The starting design is a 124-residue nanobody that sits against a mostly helical face of its target, the DNA starvation/stationary phase protection protein from an Acidimicrobiia bacterium.

Target sequence: MSESDAAATTEVGGYRLQLTLVDLIDLTLQTQHVRWNLVDEESLRTQLDDFDALVRAGSDSVAGRLRELGVPPDGRIGTAYQDLLFEPLPPGPLDASRALTAFSHRLTQFGRRMSESMQILEESDPESRGVLLALHGEITQWTDRLAVGS

Starting nanobody: QVQLVESVGGLVQPGDSLRLSCAASGPISRIPLMAWFRQVPGKEREFVSHIFNNGKTRYADSVEGRFTISRDSAKRTVYLQMNTLAPEDTAAYYCAAQERVEGNLYDPEYYDSWGQGTLVTVSS

Structure prediction before any mutation:
Amino acid sequence: MSESDAAATTEVGGYRLQLTLVDLIDLTLQTQHVRWNLVDEESLRTQLDDFDALVRAGSDSVAGRLRELGVPPDGRIGTAYQDLLFEPLPPGPLDASRALTAFSHRLTQFGRRMSESMQILEESDPESRGVLLALHGEITQWTDRLAVGS
Amino acid sequence: QVQLVESVGGLVQPGDSLRLSCAASGPISRIPLMAWFRQVPGKEREFVSHIFNNGKTRYADSVEGRFTISRDSAKRTVYLQMNTLAPEDTAAYYCAAQERVEGNLYDPEYYDSWGQGTLVTVSS
Repeated sequence: MSESDAAATTEVGGYRLQLTLVDLIDLTLQTQHVRWNLVDEESLRTQLDDFDALVRAGSDSVAGRLRELGVPPDGRIGTAYQDLLFEPLPPGPLDASRALTAFSHRLTQFGRRMSESMQILEESDPESRGVLLALHGEITQWTDRLAVGS
Repeated sequence: QVQLVESVGGLVQPGDSLRLSCAASGPISRIPLMAWFRQVPGKEREFVSHIFNNGKTRYADSVEGRFTISRDSAKRTVYLQMNTLAPEDTAAYYCAAQERVEGNLYDPEYYDSWGQGTLVTVSS
């Protein structure tokens, strides 16, 4: 049944993109938590501002693709909670070393989930894979700049 | 390994309702996709309904409006409420789970874990 097959394909793409959107929502909140609790570190704060902008743009790109698939993006925190990937950050205050270690771990987890989704979507939904690939590249570039600063 | 155990099915009359449950156990803390399939003797298993961890649902055309899938995430139980049952709903009903959400979600081949099945008979 080709209509059924198309619906199943759209459903996988929608699920995988929604997972990435959940991760981006969580990263936005975790970035803000670190920014509020970071002990005086102007350089890292600037890097986190850049990351916040990247994540917000990524969220818009992912949500836009979800809408193209006919899948309403779900940005509500209660729904996101059901699929969270990352462990909570400790309550503040945070020094730069602890913040960087925690952030690096989360970005590794995020990259792995995006890579799994891209592998799954390669044949069934190459346009959605393309959105994830672009986002993955931007995250990698930001992470590389962070490593240089250490 | 995830283990799935269905409730006992039953013999009912046309127009009756019946509720099936499926309890999941095992080492995995989250099961992203749980589903119900059914099989009439001599036919292949066919998709009935599925539910994602986030509560999103899907139904086969033949059961939409009559069947409702739901879950109790605290106990990792999925339910199938079957209303307005008809003789064509007579089948063995199977609970299934997929740890990765991939491939054709209506195709039994993509599901990793299965219950032993439970018979629902709608007499005519």

Numbering runs sequentially along each chain, without an antibody scheme, and residues belong to the binder unless marked as the target's. Every structure and effect described here comes from computational prediction rather than measurement.

In CDR1, the first binding loop, R30 lies against target D83. In CDR2, H50 and R58 engage target E11, F52 rests on target E11 and Y15, and N53 hydrogen-bonds to target Q82 and D83. CDR3 covers target A8, E11, V12, Y15 and I120, and its R100 forms a salt bridge with target E116. Each step alters the baseline, the best design so far.

## Step 1: N104R

Would N104R leave binding unaffected?

Result: No, predicted binding drops sharply. In CDR3, N104 only grazes target D5 and A8, yet with arginine the nanobody cannot be placed reliably. Such light contacts do not explain the loss. The starting design remains the baseline.

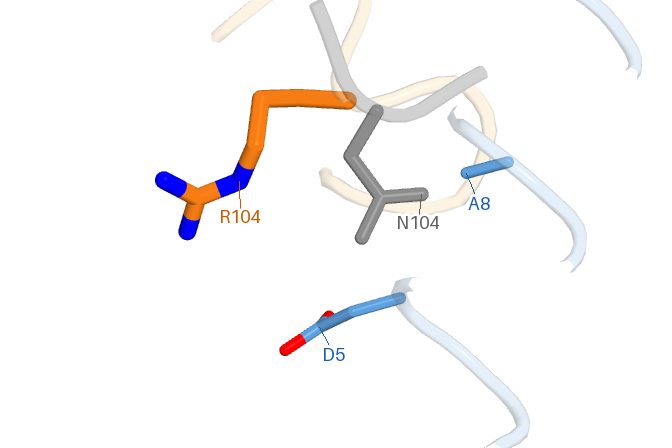
N104R beside target D5 and A8, with the old side chain gray, the new one orange and target residues blue. Dashes in these pictures mark polar contacts in a single prediction; the text goes by what most predictions agree on, which may be fewer bonds.

## Step 2: G103W and N104V

Are G103W and N104V likely to hurt the interaction?

Result: Yes, they are predicted to hurt it badly. G103 skims target A8 and V12, next to the lightly engaged N104, and the variant has no dependable pose. The loop may lack room for tryptophan or need its original flexibility, but neither change can be blamed alone.

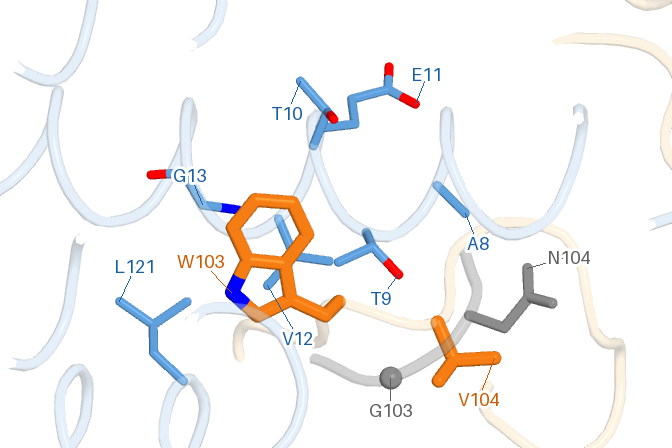
G103W and N104V laid onto the earlier design's pose, near target A8 through G13 and L121.

## Step 3: R58H and L105I

How do R58H and L105I change affinity?

Result: Predicted affinity is about the same. H58 hydrogen-bonds to target E11 in place of arginine's salt bridge. I105 keeps leucine's packing on target E11 and V12 and adds target A8. Both seem to be adequate substitutes, but neither is kept.

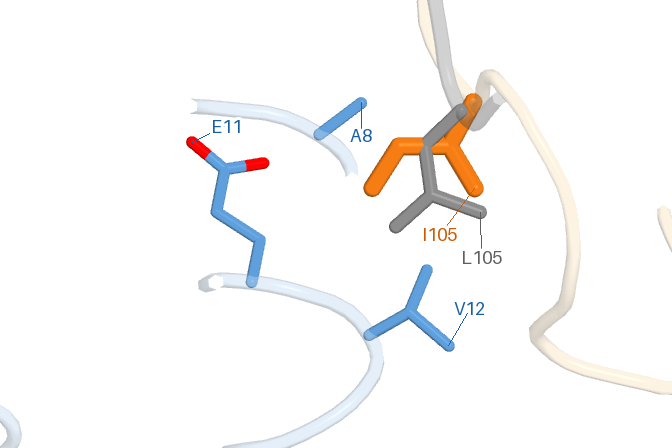
L105I with target A8, E11 and V12.

## Step 4: N54L

True or false: would N54L impair recognition of the target?

Result: False; predicted recognition improves. N54 hardly engages the target, whereas leucine nestles against target Y15, Q18, L19, V22 and T79. A nonpolar side chain probably suits this largely hydrophobic patch better than an amide does. Nearby, N53 trades its hydrogen bond to the target Q82 backbone for one to target Y15. N54L joins the baseline.

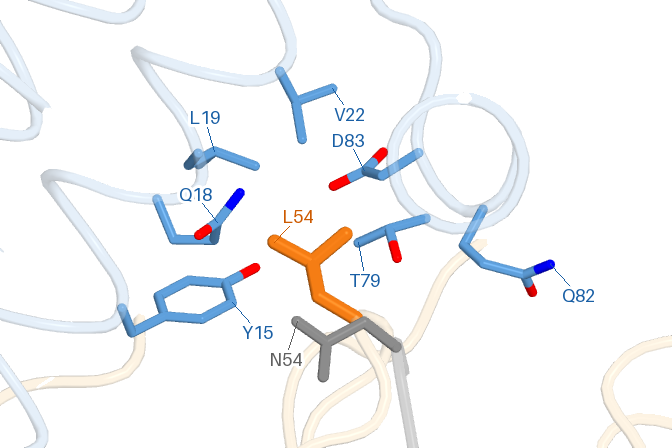
N54L among target Y15, Q18, L19, V22 and T79.

## Step 5: E102I and L105I

In which direction do E102I and L105I shift affinity?

Result: Neither; computed affinity holds about level. In CDR3, I102 lies against target I120 as glutamate does, and I105 extends from target V12 to target A8 and E11. R100 loses its salt bridge to target E116, perhaps offsetting the added packing. The baseline stands.

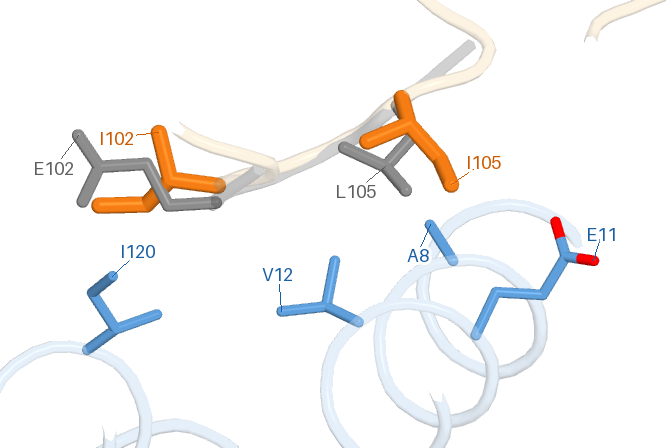
E102I and L105I with target A8, E11, V12 and I120.

## Step 6: N53W

Would the N53W variant outcompete the baseline?

Result: No, it is predicted to lose by a wide margin. N53 hydrogen-bonds to target Y15 and D83, and with tryptophan no convincing complex emerges. A bulky ring probably cannot reproduce the small amide's links to both partners.

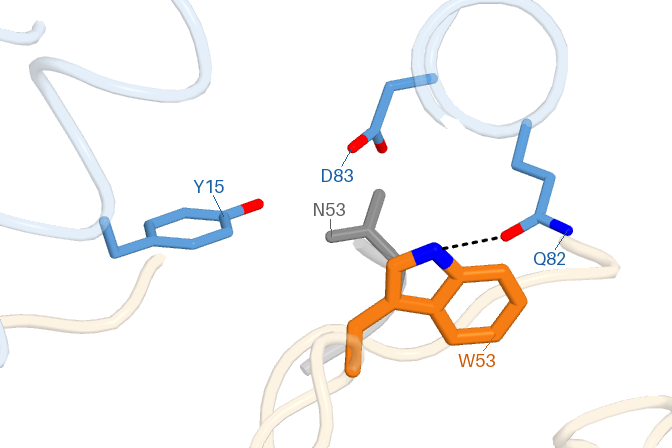
N53W beside target Y15, Q82 and D83.

## Step 7: R58N

Is it true that R58N leaves binding unaffected?

Result: Yes, predicted binding is essentially unaffected. Arginine's packing on target E11 gives way to a hydrogen bond. H50 loses its bond to that glutamate while K56 gains a salt bridge to it, suggesting that it can swap partners at little cost. The baseline keeps R58.

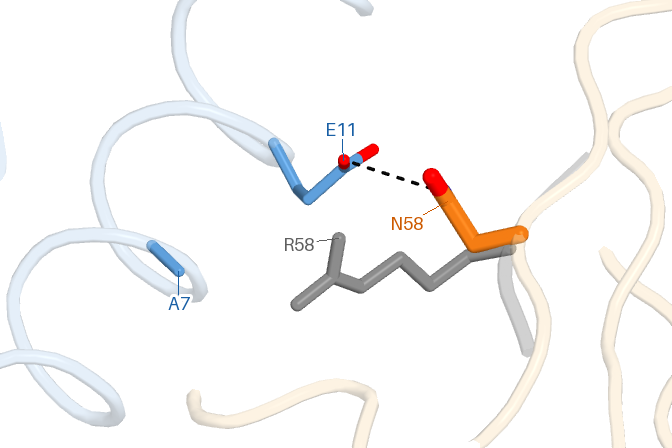
R58N with target A7 and E11.

## Step 8: L54I and R100L

Should we expect L54I and R100L to hurt the interaction?

Result: Yes, the modelled interaction suffers greatly. In the baseline, L54 covers the patch around target L19, while R100 pairs with target E116, touches target I120 and bonds through its backbone to target R16. The variant finds no reliable placement. Lost charge or isoleucine's different branching could be responsible.

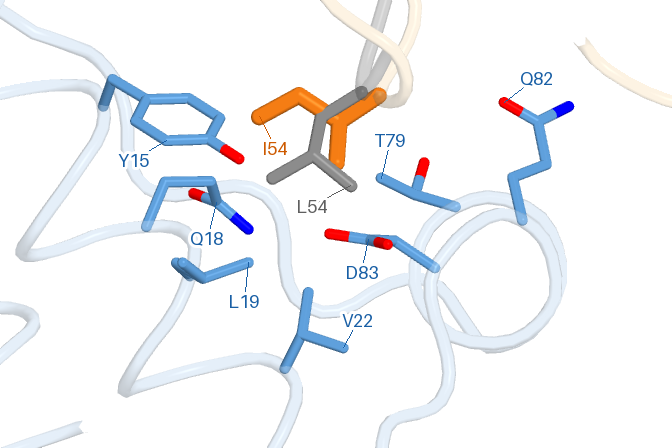
L54I among target Y15, Q18, L19, V22 and T79.

## Step 9: R58K and R100Y

What do R58K and R100Y do to affinity?

Result: They lower predicted affinity. K58 scarcely reaches target E11, where arginine rests. Y100 lies against target E116 but lacks the salt bridge and the contacts with target R16 and I120. Since position 58 tolerates other substitutions, losing R100 is the likelier cause, though it is not isolated.

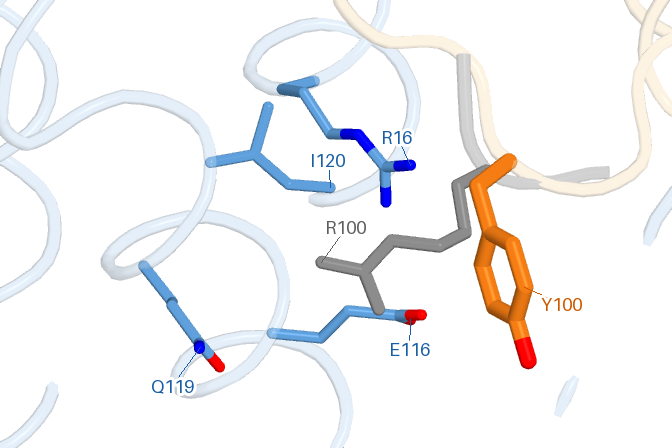
R100Y with target R16, E116, Q119 and I120.

## Step 10: F52I and N104R

Suppose we claim that F52I and N104R impair recognition. Is that true?

Result: True, predicted recognition is severely impaired. I52 keeps contact with target Y15 and adds target E11, but N53 and L54 both lose hold of that tyrosine. R104 gives up the hydrogen bond that N104 makes to target D5 in this baseline. N104R is damaging alone in step 1, so the share due to F52I is unclear.

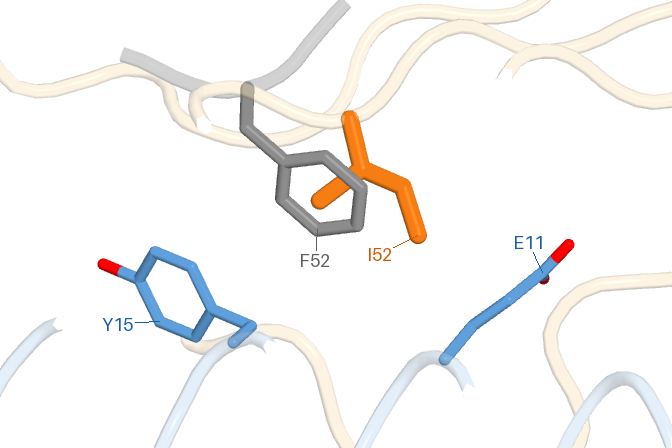
F52I beside target E11 and Y15.

## Step 11: N53Q and K56R

Which way do N53Q and K56R move affinity?

Result: Downward; predicted affinity falls steeply. R56 gains a salt bridge to target E11 and closer contact with target V71. However, Q53 loses the hydrogen bonds to target Y15 and D83, H50 releases target E11, and L54 slips off target Y15. The new contacts apparently cannot make up for a disturbed CDR2.

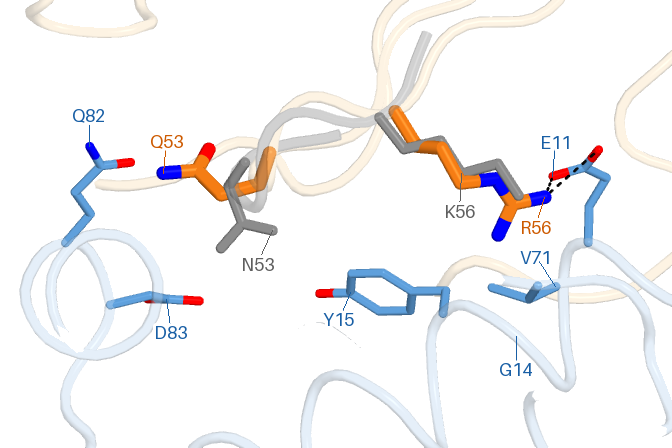
N53Q and K56R with target E11, Y15, V71, Q82 and D83.

## Step 12: P32E and R58V

Would a variant with P32E and R58V beat the baseline for the target?

Result: Yes, it is predicted to win by a wide margin. In CDR1, P32 merely brushes target Y15, whereas glutamate lies against that ring and forms a salt bridge with target R16. This pairing plausibly outweighs the like charge of nearby target E116. V58 largely withdraws from target E11, so the contacts point to E32, although the changes are not separated. Both enter the baseline.

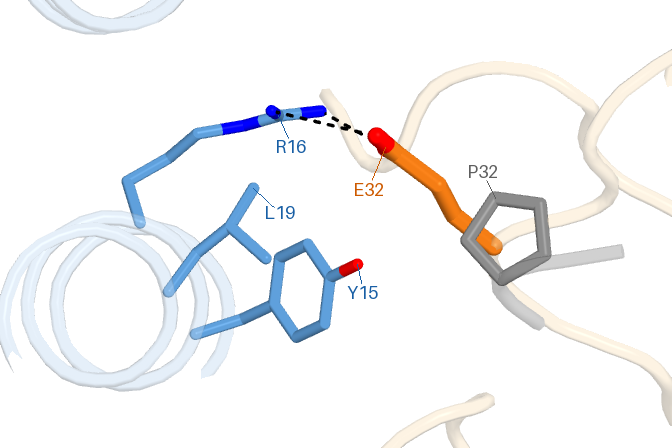
P32E with target Y15, R16 and L19.

## Step 13: I31V and E32P

Would binding be unaffected by I31V and E32P?

Result: No, predicted binding drops. Position 31 makes no lasting target contact with either side chain. Restoring proline removes the salt bridge to target R16 and most of that position's contact with target Y15. With V58 still present, this strengthens the case for E32, though I31V could act indirectly.

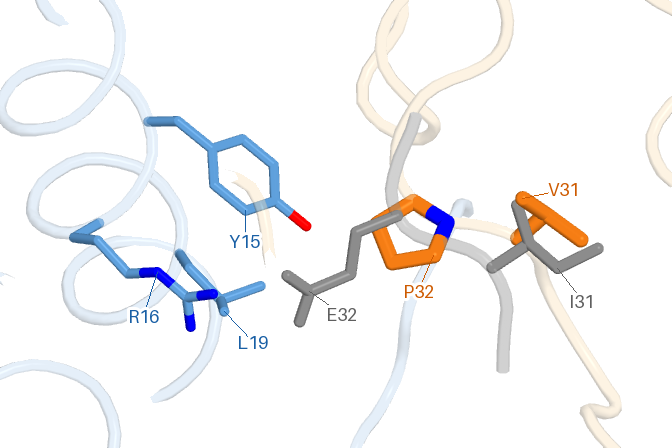
I31V and E32P with target Y15, R16 and L19.

## Step 14: N53Q

Is N53Q by itself likely to hurt the interaction?

Result: Yes, the predicted interaction weakens. Glutamine touches target D83 and bonds to the target Q82 backbone, but forfeits asparagine's hydrogen bonds to target Y15 and D83. The amide is the same and the chain one carbon longer, so reach appears to matter.

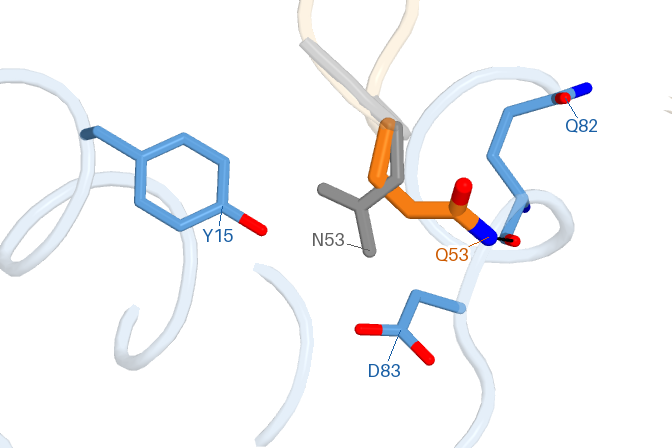
N53Q beside target Y15, Q82 and D83.

## Step 15: N104T and Y106K

How does affinity respond to N104T and Y106K?

Result: It is predicted to fall. Y106 lays its ring on target A7 and A8 and hydrogen-bonds to target E11, while lysine holds none of these contacts. T104 also sits more loosely on target A8 than asparagine does. The small alanines probably offer a good shelf for a ring, but either change may contribute.

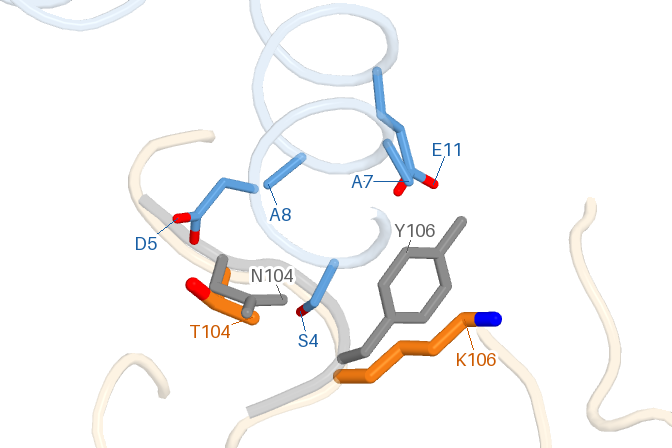
N104T and Y106K with target S4, D5, A7, A8 and E11.

## Step 16: G103I

Is it true that G103I would impair recognition?

Result: True, modelled recognition is impaired. Glycine grazes target A8 and V12, and isoleucine, despite its size, only skims the latter. Farther away, R30 loses a salt bridge to target D83. As in step 2, the loop may need glycine's smallness or backbone freedom.

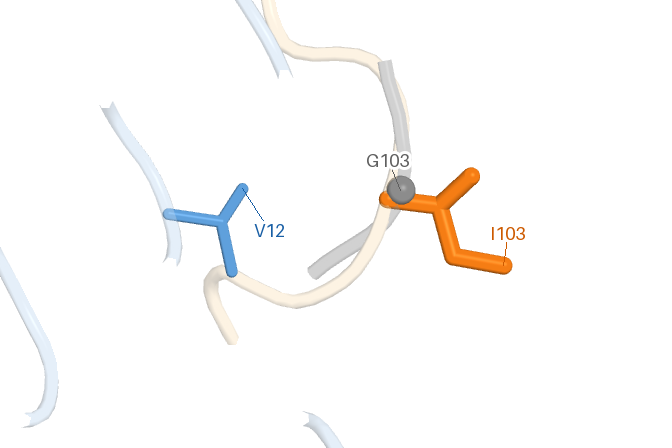
G103I beside target V12.

## Step 17: N104R and L105F

In which direction do N104R and L105F push affinity?

Result: Downward; computed affinity drops sharply. F105 preserves leucine's contacts with target E11 and V12, but R104 loses the packing on target A8, and R30 again loses its salt bridge. Step 1 makes N104R the stronger suspect and leaves the effect of L105F unresolved.

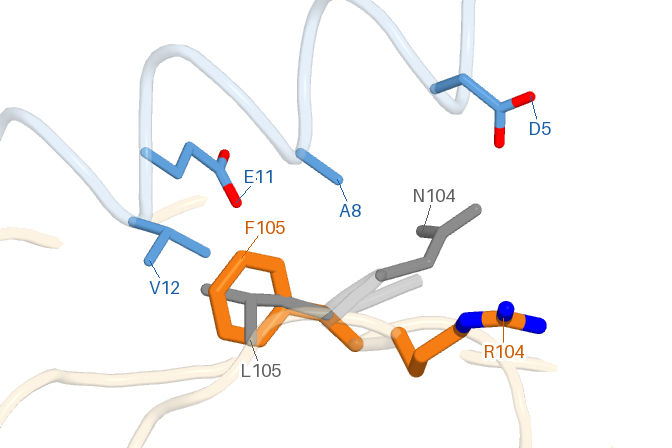
N104R and L105F with target D5, A8, E11 and V12.

## What the target wants

The best design comes from step 12 and carries P32E, N54L and R58V. Its predicted binding is far better than the starting design's, and its interface is modelled with confidence.

Final nanobody: QVQLVESVGGLVQPGDSLRLSCAASGPISRIELMAWFRQVPGKEREFVSHIFNLGKTVYADSVEGRFTISRDSAKRTVYLQMNTLAPEDTAAYYCAAQERVEGNLYDPEYYDSWGQGTLVTVSS

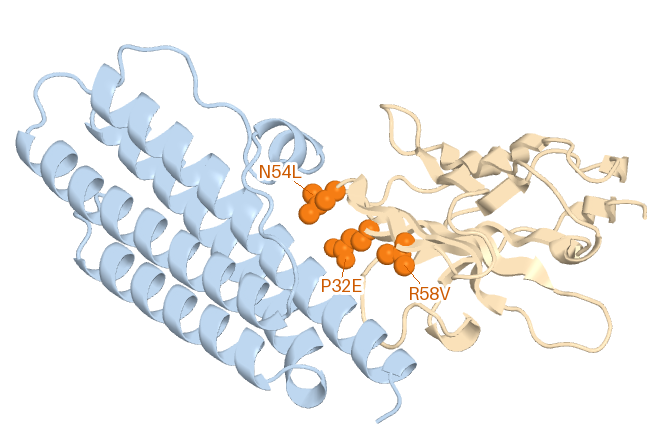
The final complex, with the target pale blue, the binder pale orange and side chains that differ from the start as orange spheres.

The predictions favor a binder that surrounds target Y15, here with E32, F52, N53, L54 and V101. The clearest preferences are a nonpolar leucine at 54, against target Y15, Q18 and L19, and a short amide at 53, linking target Y15 and D83. Evidence from paired changes also supports complementary charges, with glutamate at 32 facing target R16 and arginine at 100 facing target E116, and a tyrosine at 106 over target A7, A8 and E11.

Positions 58, 102 and 105 appear more forgiving. Elsewhere, the predictions argue against lengthening residue 53, adding bulk at 103 or placing arginine at 104, and favor keeping the compact glycine and asparagine pair in CDR3.